# A nanobody against a Tsi6 domain-containing protein

The target, from a Nitrospirillum Tsi6 domain-containing protein: MSDDDDVHEGVIVPDLIRDALARCRRLREQWPDIATFASVHRQLDYLLKVATDPVADRSRLTDIVIGVQAAREVETIDPDLADLLHTINAWANAWAERLATLK

The starting nanobody (VHH): EVQLVESGGGLVQTGGSLRLSCTASGSAISDLIMGWYRQVPGTQYELVAGILTSGYTIYEDSVKGRFTISRDNAKNTLYLQMNSLKPEDTGMYYCAGYDIERFRTSWGQGTQVTVSS

Predicted complex (target, then binder):
């Protein structure tokens, strides 16, 4: 596999996920009663494995809802995290779509 | 396919400034996640700064407050303003553009930045 042309990863995507995790961790400390941030954190942990591990389980990509959570619940609290979640969600959707077309 | 060409590297003293440019052709940079990466020989590439299609920026902790990533969509050009340069900033700097829809990263050839004490 040649450098940096992988179907399963973008060079920047793991860094975006790590930044989103750091922001999400701070929000969980500040707002421990908001269950959405724990849910986002778990989904980002899974997505980081997908982005960094070529043999990661990709069957749960269709369960990712961070785009909806960004729009409905995160944007008014941390719009920067919402931007990150929308971008990461777009990447996850592109992956799910590609996997659905492979035969 | 996007092609990326970096310029603006050079030799500078500690405390100095440089401005890197990355001019793209083939695709609009407004459609890409753009970033600057650097490599010291014998090490892995590290993200220095990135800018999302939305305009959201991210920075490595060691460059926050000193470096500013920006873009000029009309000129199809990405910039990195580097101030208060330190010897540890020395390395080869690469422009990268990521197309989510195509799962493709495009890289420039790199521009050398050398910071002397």
């Amino acid at each position: 596999m040649s450098d940096d042309d992988d179907v399963h990863e973008g060079v920047i995507v793991p860094d975006l996920i790590r930044d989103a995790l750091a922001r999400c961790r701070r929000l969980r400390e500040q707002w421990p009663d908001i269950a959405t941030f724990a849910s986002v954190h778990r989904q980002l942990d899974y997505l980081l494995k997908v982005a960094t591990d070529p043999v990661a389980d990709r069957s749960r990509l269709t369960d990712i809802v961070i785009g909806v959570q960004a729009a409905r619940e995160v944007e008014t609290i941390d719009p920067d995290l919402a931007d990150l979640l929308h971008t990461i969600n777009a990447w996850a959707n592109a992956w799910a779509e590609r996997l659905a077309t492979l035969k | 396919e996007v092609q990326l060409v970096e310029s603006g590297g050079g030799l500078v003293q500690t405390g100095g400034s440089l401005r890197l440019s990355c001019t793209a052709s083939g695709s609009a940079i407004s459609d890409l996640i753009m970033g600057w990466y650097r490599q010291v020989p014998g090490t892995q590439y590290e993200l220095v700064a990135g800018i999302l299609t939305s305009g959201y920026t991210i920075y490595e902790d060691s460059v926050k407050g000193r470096f500013t990533i920006s873009r000029d969509n009309a000129k199809n050009t990405l910039y990195l303003q580097m101030n208060s340069l330190k010897p540890e900033d020395t390395g080869m700097y690469y422009c990268a553009g990521y197309d989510i829809e195509r799962f493709r990263t495009s890289w420039g050839q790199g521009t050398q930045v050398t910071v002397s004490s």

The site is helical. On the target, V11, I12, V13, L16, L84, A90, W91, A94 and W95 offer nonpolar surface, alongside T87, R98 and the acidic D15, D19, D80 and D83. The binder meets it with all three CDR loops and framework residues Y37, L47 and W107. Numbering is sequential along each chain, not an antibody scheme.

All structures and binding changes here are computed, and none has been checked by experiment. Each trial mutates the binder and is compared with the parent, the best design so far.

## The loops and the nonpolar surface

Trial 1 combines L52D and Y98K, and computed binding falls sharply. In the parent, L52 of CDR2 rests on target L16 and T87, while Y98 of CDR3 covers target E9, G10, I12, V13 and W91. The variant cannot be placed reliably. Burying charge is a likely cost at either position.

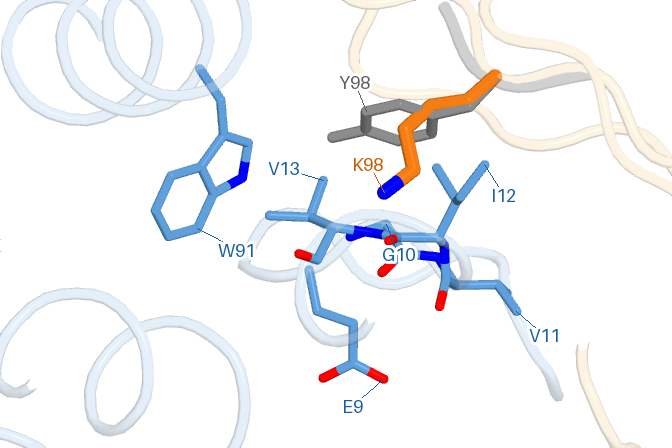
Y98K, overlaid on the parent's pose near target I12, V13 and W91, with the old side chain gray, the new one orange and target residues blue. Dashes in these pictures mark polar contacts in a single prediction; the text counts only contacts that most of the models share.

Trial 2, Y56K with F103N, is a much poorer predicted binder. The parent's Y56 hydrogen-bonds to target D19 and R23 and lies against target D80 and L84; its F103 contacts target A94, W95 and R98. Both rings give way to polar groups, perhaps sacrificing packing, but no dependable pose emerges to check this.

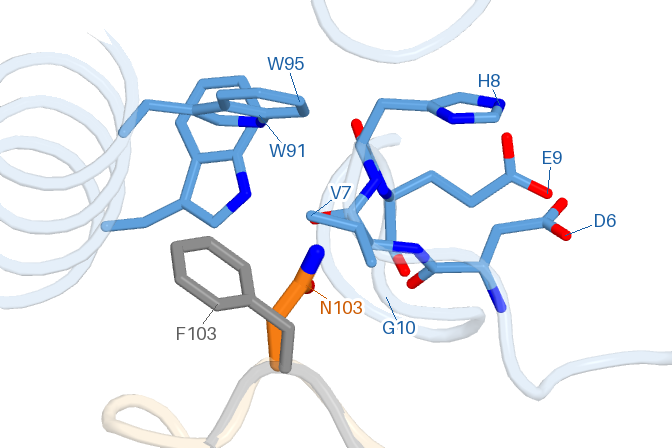
F103N, overlaid on the parent's pose near target W91 and W95.

Trial 3 pairs I33R with Y98W and ranks far lower. Binder I33 in CDR1 shares target I12 with Y98. A long charged chain or a larger ring could crowd that spot, though the variant's pose is too uncertain to tell.

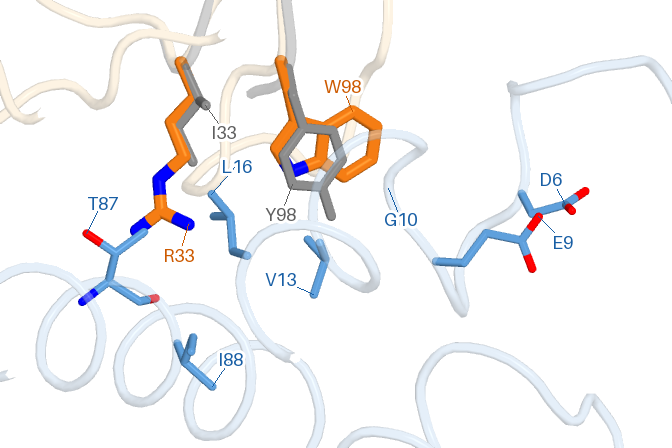
Y98W and I33R, overlaid on the parent's pose near target V13, L16 and T87.

## CDR2 and the acidic edge

Trial 4, Y56H with R102W, leaves computed binding about level, so the parent stays. Histidine gives up tyrosine's hydrogen bonds, instead touching target D80 and bonding to target D83. Binder position 102 has no lasting contact before or after. Elsewhere, binder I33 gains target L16 and T87, and binder Y37 packs against target I12. Gains and losses may cancel.

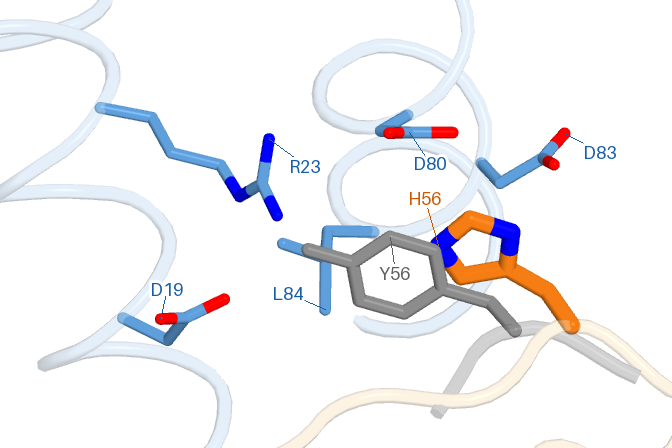
Y56H among target D19, R23, D80, D83 and L84.

In trial 5, L52K alone is computed to be strongly unfavorable. Leucine's contacts with target L16 and T87 give way to an unresolved pose. Although target D83 is nearby, this spot appears to need nonpolar packing more than a positive charge.

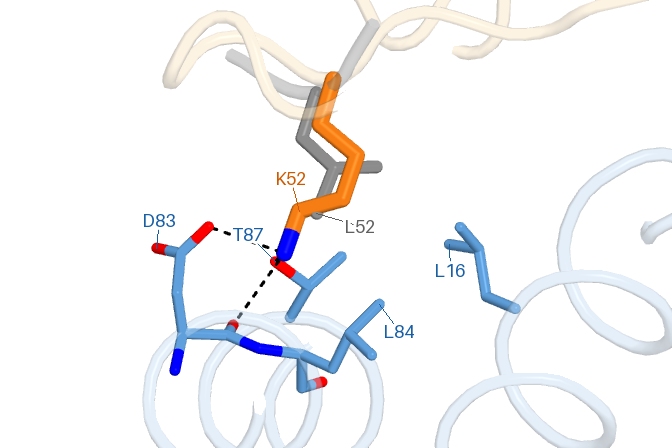
L52K beside target L16, D83, L84 and T87.

Trial 6 makes Y56L, a better predicted binder that becomes the parent. Leucine loses the hydrogen bonds to target D19 and R23 and sits against target D80 and D83. Binder I33 and Y37 gain the same contacts as in trial 4. A smaller side chain may let the binder settle closer, although histidine's result suggests that this is only part of the explanation.

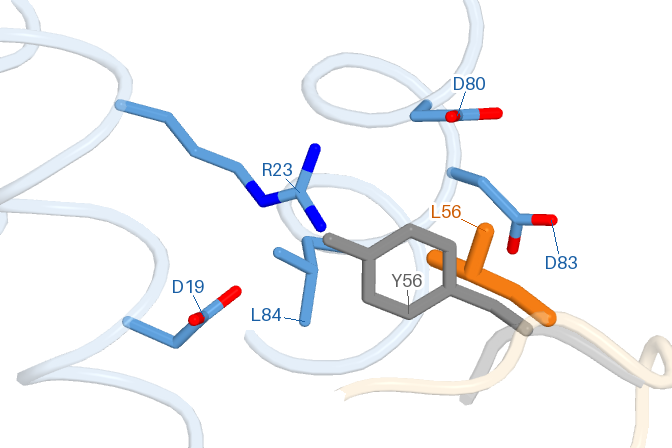
Y56L among target D19, R23, D80, D83 and L84.

With L52W and F103W in trial 7, the binder is far less likely to bind, by the model. The parent's L52 now fits against target L16 and L84, and its F103 against target A94, W95 and R98. No trustworthy pose is found, so overfilling one or both sites remains an inference.

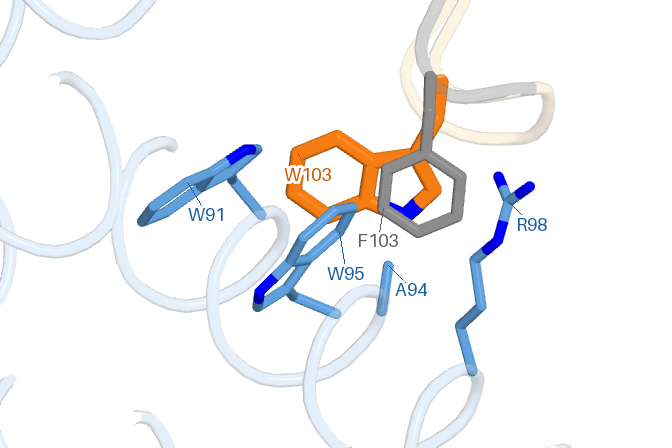
F103W, overlaid on the parent's pose beside target W91, A94, W95 and R98.

## The center of the interface and its rim

Trial 8, I33V, ranks lower. Isoleucine reaches target I12, L16 and T87, whereas valine, one carbon shorter, keeps only I12. Binder F103 gains target W91, but binder Y37 and T105 lose backbone hydrogen bonds to target V11 and H8, respectively. The extra reach seems to help seat the interface.

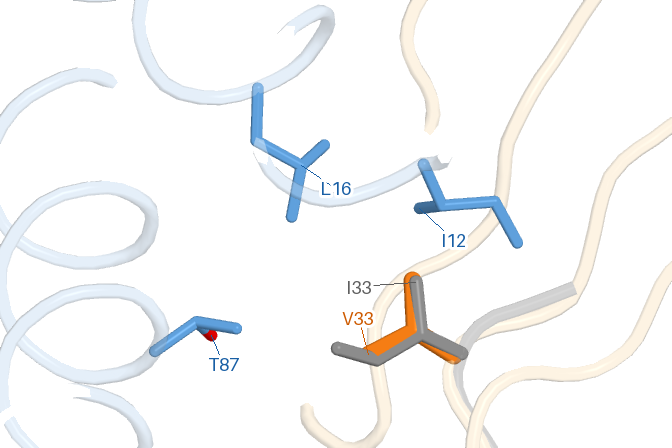
I33V facing target I12, L16 and T87.

Trial 9 brings L56I and I58V, and computed binding goes down steeply. Binder residue 56 leaves target D80 and D83 and only grazes target T87 and A90; residue 58 moves from target D19 to L16. Binder S54 loses its hydrogen bond to target D83, and the backbone bonds lost in trial 8 go too. Even conservative changes in shape can apparently displace CDR2.

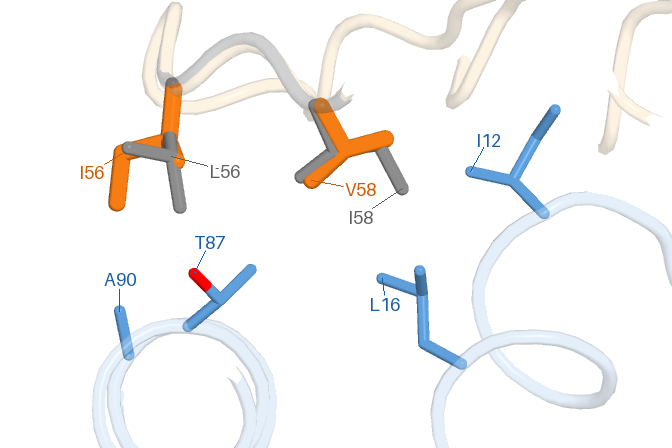
I58V and L56I near target L16, T87 and A90, with the parent overlaid on the new pose.

Trial 10, T53Q with E101P, is computed to be favorable, and both mutations carry forward. Glutamine brushes target T87, where threonine had no steady partner. Binder position 101 makes no stable contact either way, and binder T105 loses its bond to the backbone of target H8. The contacts do not explain the gain. Proline might stiffen CDR3, but neither mutation is tested alone.

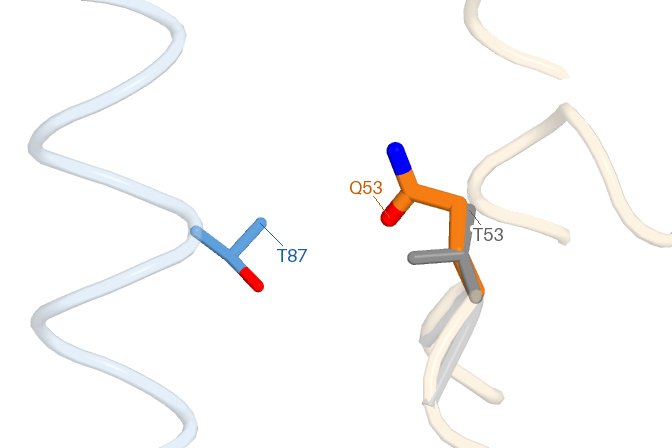
T53Q beside target T87.

L56N and I100W, in trial 11, make a far poorer predicted binder. The pose shifts: asparagine leaves target D80 and D83 to skim target H86, T87 and A90, and tryptophan meets target W95 instead of isoleucine's partners A90 and W91. Binder Y98 loses target W91, and binder S54 its bond to target D83. The larger ring may not fit, though asparagine could also contribute.

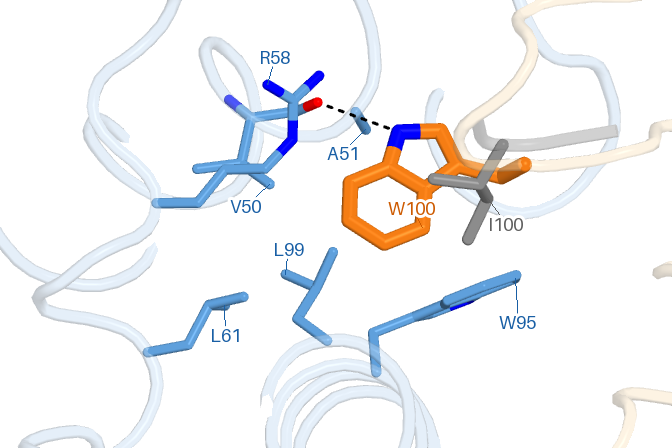
I100W near target W95 and L99, with the parent overlaid on the new pose.

Trial 12 joins I33M to R102Q and ranks much lower. Methionine keeps isoleucine's contacts with target I12, L16 and T87. Glutamine just reaches target R98, where arginine had no regular contact, and binder W107 gains a hydrogen bond to target H8. Nothing here accounts for so large a drop.

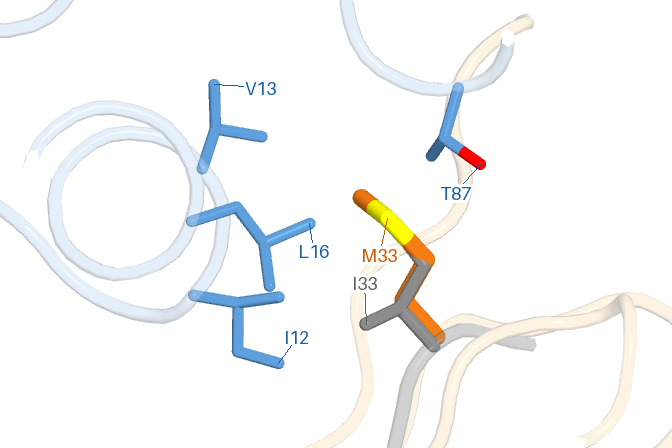
I33M against target I12, V13, L16 and T87.

## The flanks of CDR2 and CDR3

In trial 13, I58N with G97M is computed to be very unfavorable. Asparagine retains only a trace of isoleucine's contact with target D19, and methionine, like glycine, scarcely meets target I12. Binder Y37 loses packing with target D15, as does binder L56 with target D83. Lost nonpolar surface or added bulk could each loosen the fit.

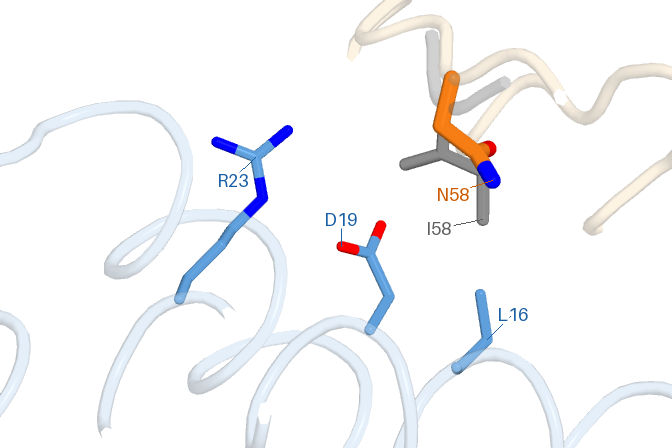
I58N near target L16, D19 and R23.

Computed binding drops a long way in trial 14, Q53N with I58H. Histidine replaces packing against target D19 with a hydrogen bond, but the shorter asparagine loses target T87, and binder S54 no longer bonds to target D83. A new hydrogen bond need not compensate, since its partners must first shed water.

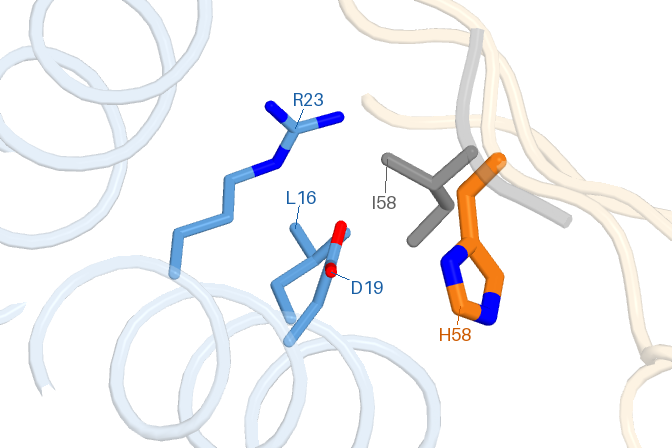
I58H near target L16, D19 and R23.

Trial 15, I100V, is less likely to bind, by the model. Valine still contacts target A90 and W91, and binder F103 picks up W91 too. The contacts alone do not explain the decline; valine may simply fill the space less completely.

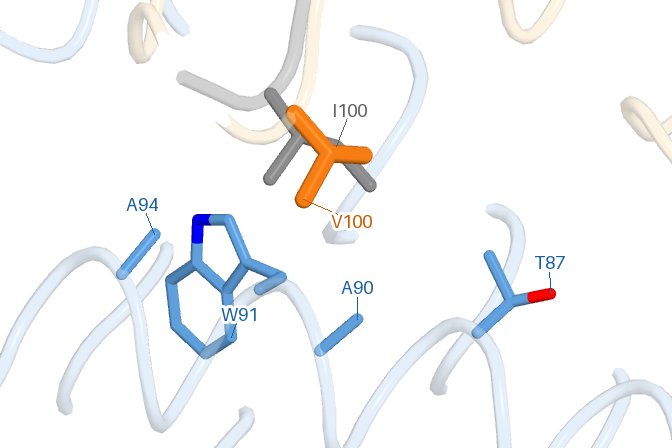
I100V beside target T87, A90, W91 and A94.

Trial 16 combines T57I and F103L, ranks higher and becomes the parent. Binder residue 57 loses a faint contact with target R23, while leucine keeps phenylalanine's partners, target A94, W95 and R98. Binder L56 gains target L84, binder A96 gains target I12, and the backbone of binder R102 hydrogen-bonds to target R98. Leucine may let CDR3 sit closer, but the credit belongs to the pair.

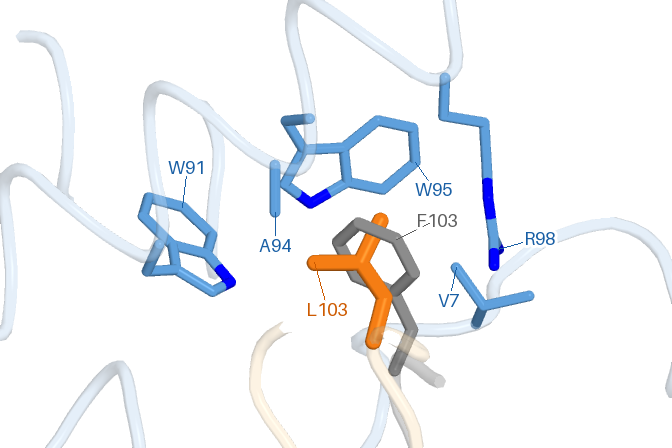
F103L against target W91, A94, W95 and R98.

Trial 17, L52G with L103K, is a much poorer predicted binder. The parent's L52 contacts target L16 and L84, and its L103 target A94, W95 and R98. The variant adopts a different pose, with glycine glancing off target T87 and lysine off target V68. Removing both nonpolar anchors plausibly unseats it.

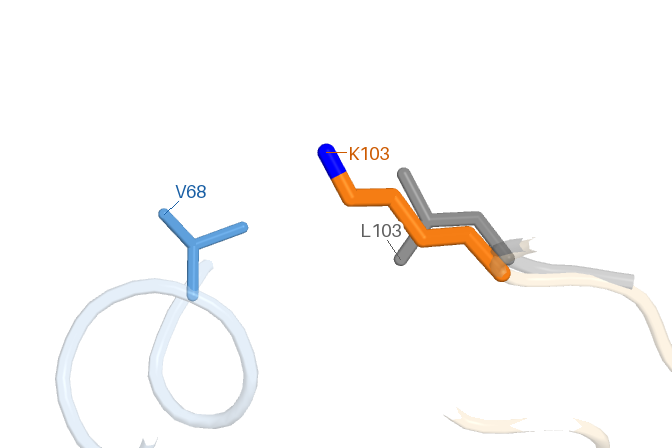
L103K near target V68, with the parent overlaid on the new pose.

## The whole interface

The best design is that of trial 16, carrying T53Q, Y56L, T57I, E101P and F103L. It is a far better predicted binder than the start, with a confidently modelled interface.

Its sequence: EVQLVESGGGLVQTGGSLRLSCTASGSAISDLIMGWYRQVPGTQYELVAGILQSGLIIYEDSVKGRFTISRDNAKNTLYLQMNSLKPEDTGMYYCAGYDIPRLRTSWGQGTQVTVSS

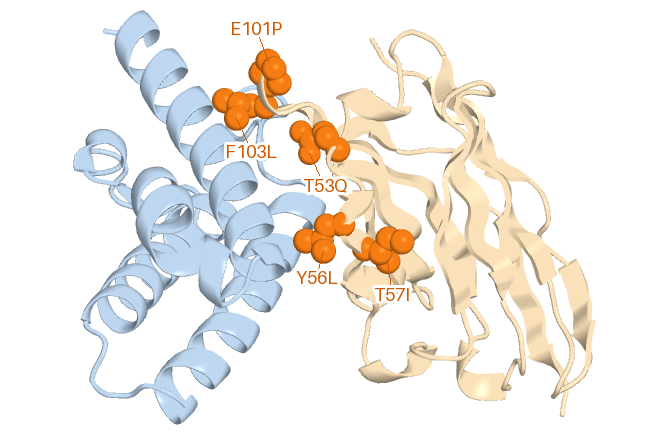
The final complex, with the target pale blue, the binder pale orange and side chains that differ from the start as orange spheres.

The predictions favor closely fitted nonpolar side chains on the binder: I33 on target I12, L16 and T87; L52 on target L16 and L84; L56 on target D80, D83 and L84; and I100 on target A90 and W91. Paired mutations also support, less directly, binder I58 on target D19, Y98 on target I12, V13 and W91, and L103 on target A94, W95 and R98. Binder Y37 and S54 supply hydrogen bonds to target D15 and D83, respectively, though neither is mutated here.

The predictions argue against lysine at binder position 52 and against shortening I33 or I100 to valine. With less certainty, since these mutations come in pairs, they also disfavor charge at 33, 56, 98 or 103, polar residues at 58, and tryptophan at 52, 98, 100 or 103.